Fitting a nanobody to the sheet of ribosomal protein bS6

An exposed β-sheet poses an awkward chemical problem. Its nonpolar side chains lie among charged ones, so a binder must displace water from the former without leaving the latter buried and unpaired. The site considered here, on small ribosomal subunit protein bS6 from a Chloroflexota bacterium, combined such a sheet with an adjoining loop. All structures and outcomes below were computed, and none was measured.

Target sequence: MAQGETEYEIMVVLHPDIVGEQVDERMAHLRGTLTQHGNDVTEVIDWGRRRLAYPIKQSYEGHYLIAHYDGGADARRDELEQSLLIDEQVLRHLIVRRDH

Starting nanobody: QVQLVESGGGLVQAGGSLRLSCAASERISSDHPMGWFRQAPGKEREFVAAIQLSLGLTDYADSVKGRFTISRDNNKNTISLQMNSLKPEDTAVYYCAASRSLTVFLREDEIDHWGQGTQVTVSS

Computed backbone of the complex, before any changes:
Amino acid sequence: MAQGETEYEIMVVLHPDIVGEQVDERMAHLRGTLTQHGNDVTEVIDWGRRRLAYPIKQSYEGHYLIAHYDGGADARRDELEQSLLIDEQVLRHLIVRRDH
Amino acid sequence: QVQLVESGGGLVQAGGSLRLSCAASERISSDHPMGWFRQAPGKEREFVAAIQLSLGLTDYADSVKGRFTISRDNNKNTISLQMNSLKPEDTAVYYCAASRSLTVFLREDEIDHWGQGTQVTVSS
């Protein structure tokens, strides 16, 4: 029985004022947050700034980060999502399970 | 299981406009990206535009920015591509695509569903 891991992708939309070395700091922070909540991060991708199809929290742009990770038996998705919801620099996030 | 059907292709003079549509046979979650690729004769298929509704994401190839607009009607399970100021270089077969991967906007080999394509021909 596969008890350990399910493959996930998360996209995090950051406030567009995040620039330069702040992006690297946010990428490291995303990796750390995922790991802290029991996930094994395989990749973090900086997709960059994009114009939004509609405004989110009064912003018309967002800075997109993607991470790929495996959720283990100790993964705590609710706590992970709570950490993202209280983060003022995160406009929105989405977790998608990868089926193979 | 999911089938994508494009429509709206045709012949148009340079400077003109066309609107492509793509209908999915089953509902596709607003969490999953959909988009357009194109392939001209003798060339590799290339990314044109993508939309992912739940995150508000749109993305465009540099060659079409400012001229093309992608939109998605979540209630009608369709996406559209408004193509303005068309150039002969836009001549291609346009394919609708859908994926469950958030990275598909950049990697067409991870696309789960392709349409059969619709021809767009721009005459000078």
């Amino acid at each position: 029985m596969a008890q350990g891991e399910t493959e996930y992708e998360i996209m995090v939309v950051l406030h567009p004022d995040i620039v330069g070395e702040q992006v690297d700091e946010r990428m490291a922070h995303l990796r750390g947050t995922l790991t802290q909540h029991g996930n094994d991060v395989t990749e973090v991708i900086d997709w960059g700034r994009r114009r939004l199809a509609y405004p989110i929290k009064q912003s018309y742009e967002g800075h997109y980060l993607i991470a790929h990770y495996d959720g283990g038996a100790d993964a705590r998705r609710d706590e992970l999502e709570q950490s993202l919801l209280i983060d003022e620099q995160v406009l929105r996030h989405l977790i998608v399970r990868r089926d193979h | 299981q999911v089938q994508l059907v494009e429509s709206g292709g045709g012949l148009v003079q340079a400077g003109g406009s066309l609107r492509l549509s793509c209908a999915a046979s089953e509902r596709i979650s607003s969490d999953h990206p959909m988009g357009w690729f194109r392939q001209a004769p003798g060339k590799e298929r290339e990314f044109v535009a993508a939309i992912q509704l739940s995150l508000g994401l749109t993305d465009y190839a540099d060659s079409v920015k400012g001229r093309f607009t992608i939109s998605r009607d979540n209630n009608k399970n369709t996406i559209s591509l408004q193509m303005n100021s068309l150039k002969p270089e836009d001549t291609a077969v346009y394919y609708c695509a859908a994926s469950r991967s958030l990275t598909v906007f950049l990697r067409e080999d991870e696309i789960d569903h392709w349409g059969q394509g619709t021809q767009v021909t721009v005459s000078s």

Residues were numbered sequentially along each chain, without an antibody numbering scheme. The binder engaged mainly through two loops. CDR2 made hydrogen bonds to the target loop at Ala53 and Tyr54 and lay across target Met11 and Tyr64, while CDR3 covered target Glu9, Trp47, Ile66 and Val96. Each mutant was made from, and compared with, the running best, initially the starting nanobody.

T103N changed a CDR3 threonine that rested against target Ile66. The mutation was predicted to be harmless but brought no gain, and it was not kept. Asn103 only grazed target Glu9, which suggested that the contact with Ile66 had contributed little.

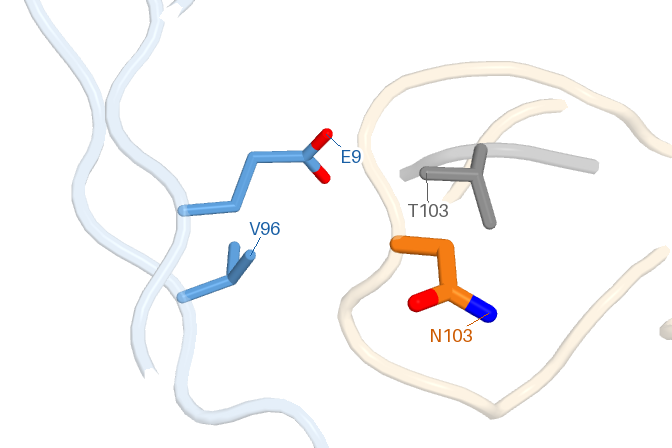
T103N near target Glu9 and Val96, with the old binder laid onto the new pose, the old side chain gray, the new one orange and target residues blue. Dashes in these pictures mark polar contacts in a single prediction; the text goes by what most predictions agree on, which may be fewer bonds.

L55Y replaced a CDR2 leucine that sat among target Met11, Val13, His93 and Leu94, its backbone hydrogen-bonded to target Tyr64. Predicted affinity fell sharply, and Leu55 stayed. The mutant could not be placed reliably on the target. A long, rigid phenol probably did not fit the space that the leucine had occupied.

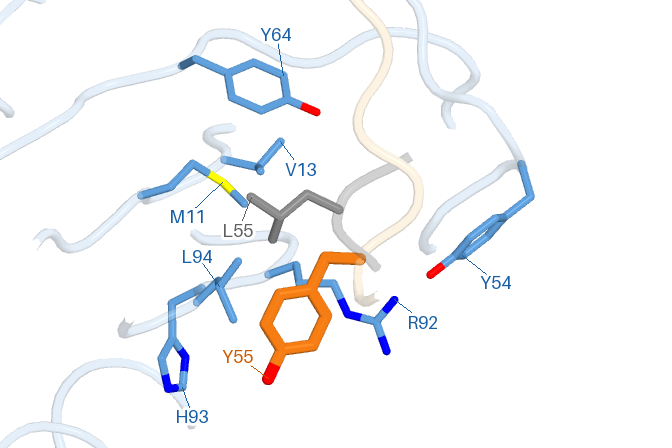
L55Y with target Met11, Val13, Tyr64, His93 and Leu94.

G56D added a carboxylate in CDR2, where glycine had made backbone hydrogen bonds to the main chain of target Ala53 and to target Tyr54. It was predicted to be very harmful and was discarded. No dependable pose emerged, but a charge pressed against the target loop would plausibly lose its water without gaining a partner.

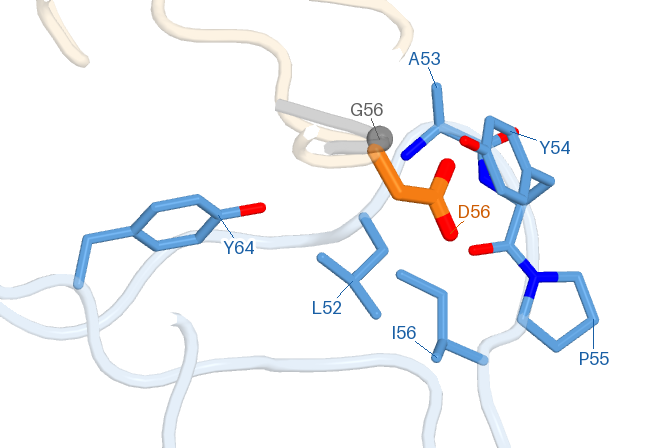
G56D laid onto the earlier pose, beside target Leu52, Ala53, Tyr54 and Ile56.

L55K put lysine in place of the leucine that contacted target Met11, Val13, His93 and Leu94. Predicted affinity was far lower, and the running best was unchanged. The binding geometry was again uncertain. Although lysine has a hydrocarbon stem, its charged tip was probably costly to bury in this largely nonpolar patch.

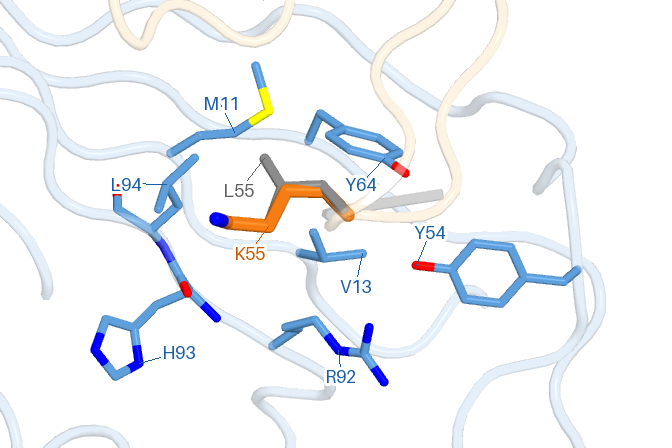
L55K laid onto the earlier pose, among target Met11, Val13, His93 and Leu94.

V104F enlarged a CDR3 valine that had no consistent contact with the target. Predicted affinity rose, and the mutant became the running best. Phe104 lay across target Glu9, Ile10, Met11, Leu94 and Val96, and the pose shifted. Binder Leu53 and Leu102 gained contacts with target Tyr54 and Leu94, respectively, while the backbone of binder Gly56 exchanged its hydrogen bond to Tyr54 for one to target Tyr64. The benefit could have come from covering the sheet with a ring, or from the adjustments that followed the loss of valine.

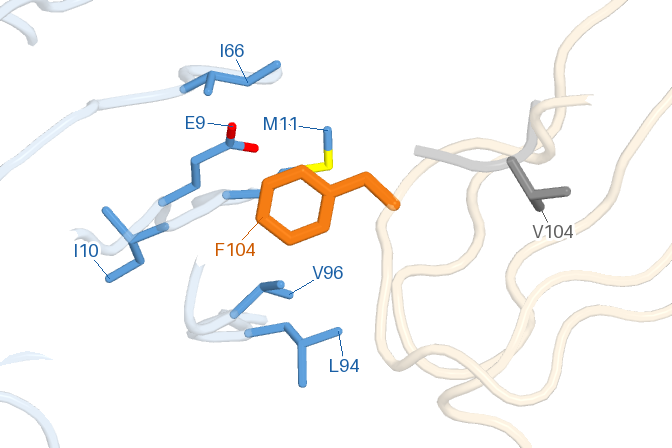
V104F with target Glu9, Ile10, Met11, Leu94 and Val96, the old binder laid onto the new pose.

F104G removed the ring that spanned the sheet from target Glu9 to Val96. Predicted affinity was about the same, and Phe104 was retained. Gly104 made no lasting contact, but the pose shifted and the backbones of binder Ser54 and Gly56 regained hydrogen bonds to target Tyr54, perhaps in compensation. The ring was thus dispensable, and the earlier gain may partly have reflected relief from a β-branched valine that constrained the loop.

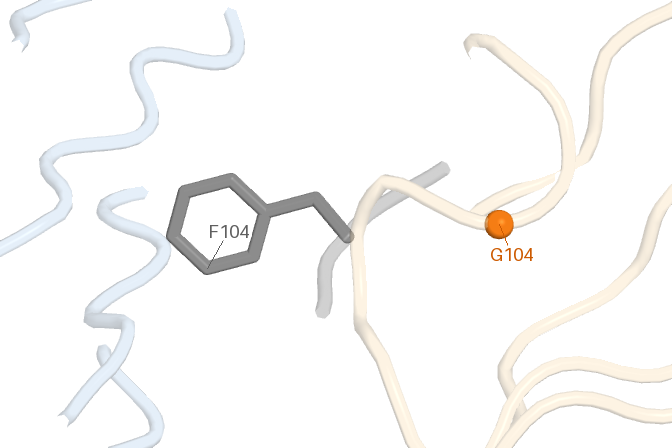
F104G, with the old binder laid onto the new pose and no target residue near enough to draw.

G56A added a methyl group to the glycine whose backbone bonded to target Ala53 and Tyr64. The mutation was predicted to be helpful and was carried forward with V104F. Ala56 preserved those hydrogen bonds and also touched target Leu52 and Tyr54, while binder Leu102 reached target Val96. The methyl probably filled a small nonpolar gap, and it may also have stiffened CDR2.

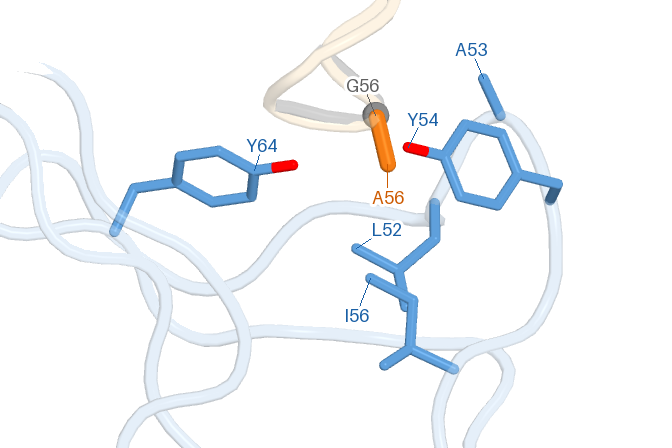
G56A with target Leu52, Ala53, Tyr54, Ile56 and Tyr64.

A56L+L57F enlarged neighboring CDR2 residues: the alanine against target Leu52 and Tyr54, and the leucine against target Met11, Trp47 and Tyr64. Predicted affinity fell steeply, and neither mutation was kept. Leu56 additionally reached target Ile56, but Phe57 traded target Met11 for Arg50, and binder Leu53 lost its backbone hydrogen bond to Tyr54. The added bulk probably disturbed the seating of CDR2, although the two effects could not be separated.

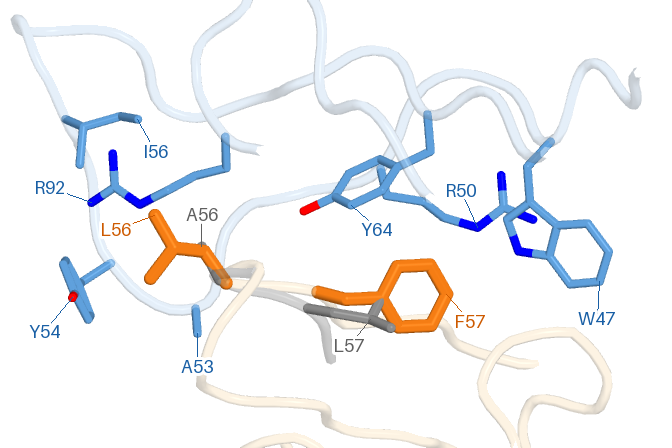
A56L+L57F with target Trp47, Arg50, Tyr54, Ile56 and Tyr64.

F105I replaced a CDR3 ring that lay against target Met11, Trp47 and Ile66. Predicted affinity was lower, so Phe105 remained. Of those partners, Ile105 held only Trp47, and new contacts elsewhere did not make up the difference. The shorter, branched side chain apparently could not bridge the strands as the ring had.

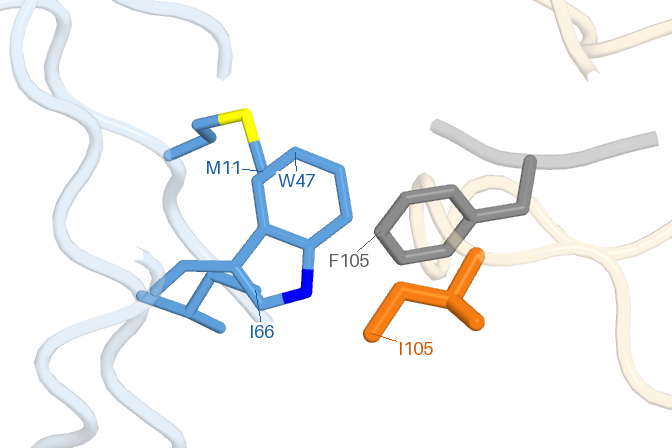
F105I with target Met11, Trp47 and Ile66.

Q52W+L102P altered a CDR2 glutamine that brushed target Leu94 and a CDR3 leucine that rested on target Leu94 and Val96. The pair was predicted to be harmful and was dropped. Trp52 found no stable partner, Pro102 scarcely reached Val96, and binder Phe105 lost target Met11 and Ile66. Proline may have reshaped CDR3, but an effect of the tryptophan could not be excluded.

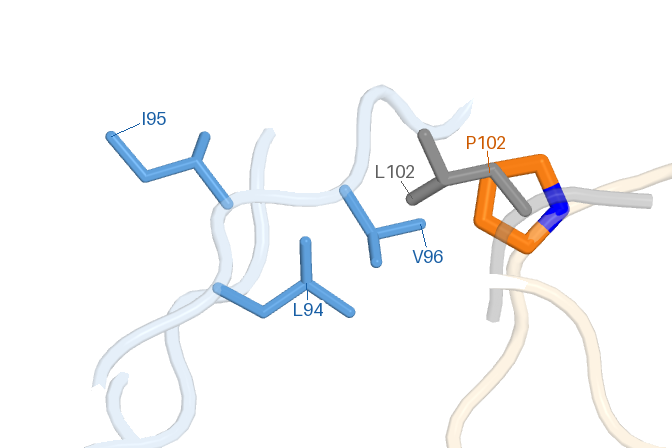
L102P with target Leu94, Ile95 and Val96.

L57N exchanged the leucine on target Met11, Trp47 and Tyr64 for an amide of similar size. Predicted affinity was much lower, and the leucine was kept. With no trustworthy pose, the new contacts were unknown. A polar amide was presumably a poor substitute for hydrocarbon among methionine and aromatic rings.

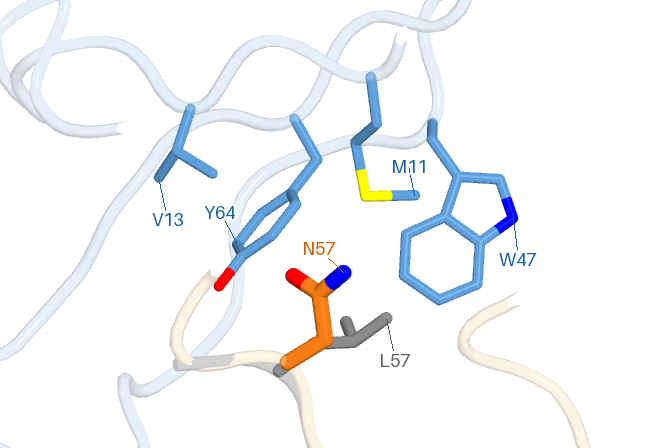
L57N laid onto the earlier pose, near target Met11, Val13, Trp47 and Tyr64.

T103V swapped a hydroxyl for a methyl on a CDR3 threonine that by now only skimmed target Leu94 and Val96. Predicted affinity fell, and Thr103 stayed. Val103 settled against target Ile66 and His68, but the pose shifted, separating binder Ile51 and Thr58 from target Ala53 and binder Leu53 from target Tyr54. Unlike the polar asparagine tolerated earlier, valine may have drawn CDR3 onto the sheet at the expense of CDR2.

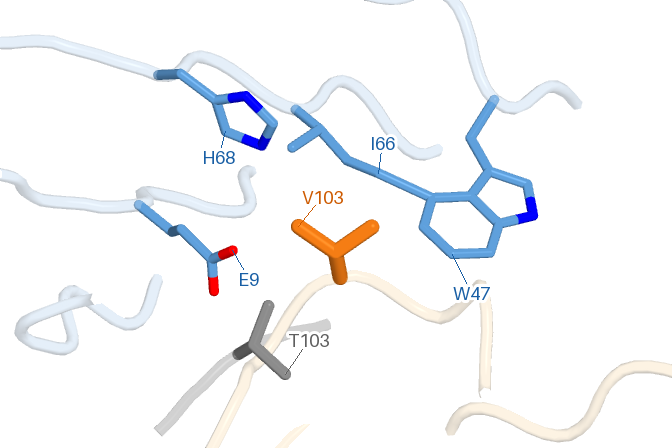
T103V with target Glu9, Trp47, Ile66 and His68, the old binder laid onto the new pose.

L57W introduced an indole where leucine met target Met11, Trp47 and Tyr64. It was predicted to be harmful and was not adopted. Trp57 touched the same residues, but the binder moved, and its Ala56 lost the backbone hydrogen bond to Tyr64. Making room for the larger ring seemed to compromise the neighboring interactions.

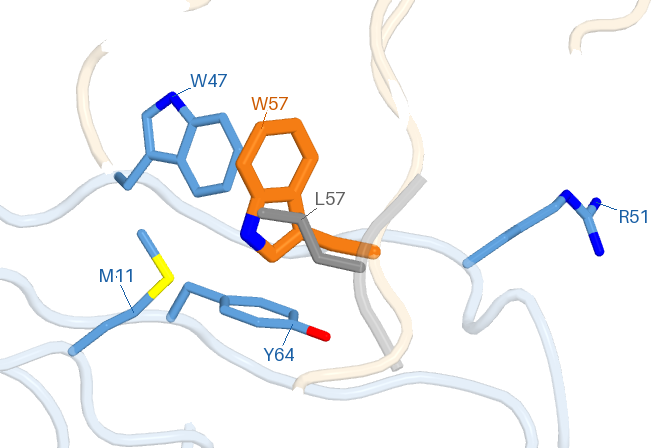
L57W with target Met11, Trp47, Arg51 and Tyr64.

L55V+F105Y shortened the CDR2 leucine on target Met11, His93 and Leu94 and added a hydroxyl to the CDR3 ring on target Met11, Trp47 and Ile66. Predicted affinity was lower, and both mutations were set aside. Val55 kept the leucine's partners and also touched target Val13, whereas Tyr105 retained only Trp47. That loss resembled the one in F105I and suggested a cause, though a looser fit of valine might also have mattered.

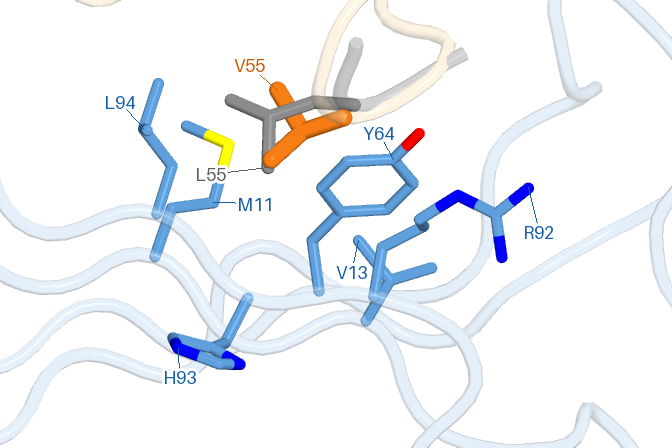
L55V with target Met11, Val13, Tyr64, His93 and Leu94.

F104G was made again, now alongside Ala56, removing the ring from target Glu9, Ile10, Met11, Leu94 and Val96. It was predicted to be harmless, with no advantage over the running best, which kept Phe104. Glycine had no persistent contact, but in the shifted pose binder Asp31, Ser54 and Leu55 gained interactions with target Leu94, Tyr54 and Arg92, respectively. The binder appeared to have an alternative seating of similar quality.

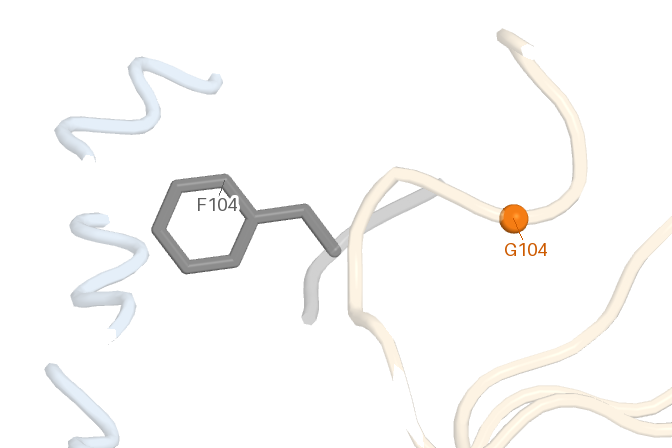
F104G in the Ala56 background, with the old binder laid onto the new pose and no target residue close enough to show.

A56T placed a branched, hydroxyl-bearing side chain where alanine touched target Leu52 and Tyr54. Predicted affinity fell greatly, and Ala56 was retained. Thr56 lay against target Ala53 and Tyr54 and kept the main-chain bond to Ala53, but lost Leu52 and the hydrogen bond to target Tyr64. The pose shifted, and binder Leu53 parted from Tyr54. There was probably too little room for branching so near the backbone.

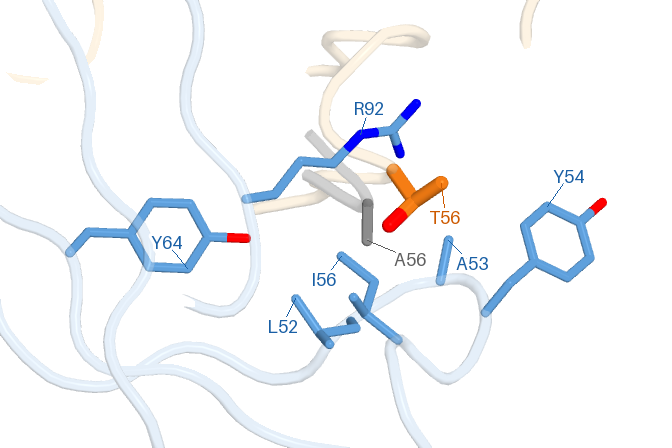
A56T with target Leu52, Ala53, Tyr54 and Tyr64.

L57Y substituted a phenol for the leucine against target Met11, Trp47 and Tyr64. The mutant had lower predicted affinity and was discarded. Like phenylalanine before it, Tyr57 contacted Trp47, Tyr64 and target Arg50 but missed Met11. Together with the asparagine and tryptophan results, this suggested a need for a compact nonpolar side chain.

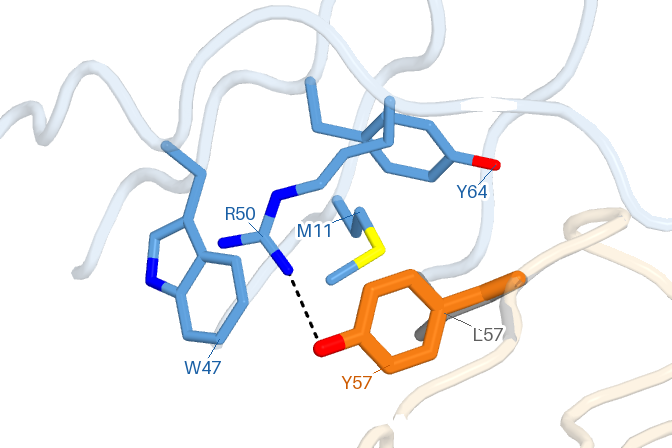
L57Y with target Met11, Trp47, Arg50 and Tyr64.

L53Y+L102A changed a CDR2 leucine that leaned on target Tyr54 and bonded to it through the backbone, and trimmed the CDR3 leucine on target Leu94 and Val96. Predicted affinity was higher, and both mutations entered the running best. Tyr53 maintained the interactions with Tyr54, Ala102 just brushed Val96, and binder Asp31 in CDR1 gained contact with Leu94. Contact between aromatic rings may have helped, as may reduced crowding in CDR3, but neither mutation was tested alone.

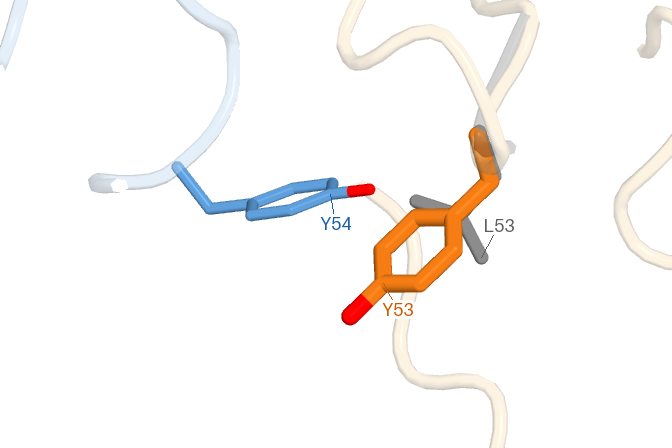
L53Y beside target Tyr54.

Y53W enlarged the binder ring that lay against target Tyr54. The mutation was predicted to be harmful, and Tyr53 was kept. Trp53 preserved that contact and the backbone hydrogen bond, but binder Leu55 lost target Val13 and binder Thr58 lost its packing against target Ala53. Although binder Ala56 gained target Ile56, the indole probably nudged CDR2 into a poorer fit.

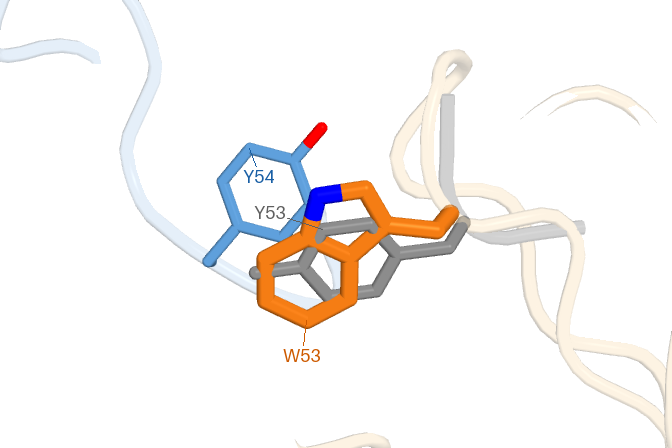
Y53W beside target Tyr54.

The best design overall was L53Y+G56A+L102A+V104F. Its interface was modelled with confidence, and its predicted affinity was far higher than that of the starting nanobody.

Final sequence: QVQLVESGGGLVQAGGSLRLSCAASERISSDHPMGWFRQAPGKEREFVAAIQYSLALTDYADSVKGRFTISRDNNKNTISLQMNSLKPEDTAVYYCAASRSATFFLREDEIDHWGQGTQVTVSS

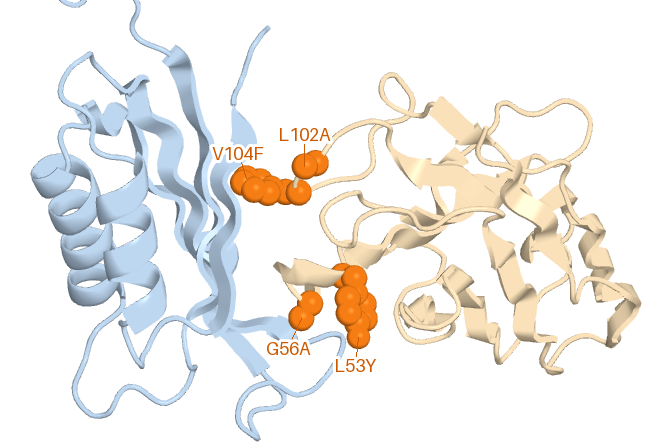
The final complex, with the target pale blue, the binder pale orange and the side chains that differ from the start as orange spheres.

The predictions favored a closely fitted CDR2, with backbone hydrogen bonds to target Ala53, Tyr54 and Tyr64 and compact nonpolar side chains beside them. Binder position 55 did best with leucine over target Met11, Val13, His93 and Leu94, position 56 with alanine against target Leu52 and Tyr54, and position 57 with leucine against target Met11 and Tyr64. In CDR3, phenylalanine at 105 was favored, bridging target Met11, Trp47 and Ile66. Phenylalanine at 104 improved on valine, although glycine served about as well as the ring. Tyrosine at 53 and alanine at 102 were favored as a pair, and a small polar residue suited 103.

The predictions disfavored charged or polar side chains at binder positions 55 to 57, aromatic rings at 55 or 57, and every side chain larger than alanine tried at 56. They also argued against tryptophan at 53, valine at 103 and isoleucine at 105. On this target, added nonpolar contact was generally not worth a disturbance to the fit of CDR2.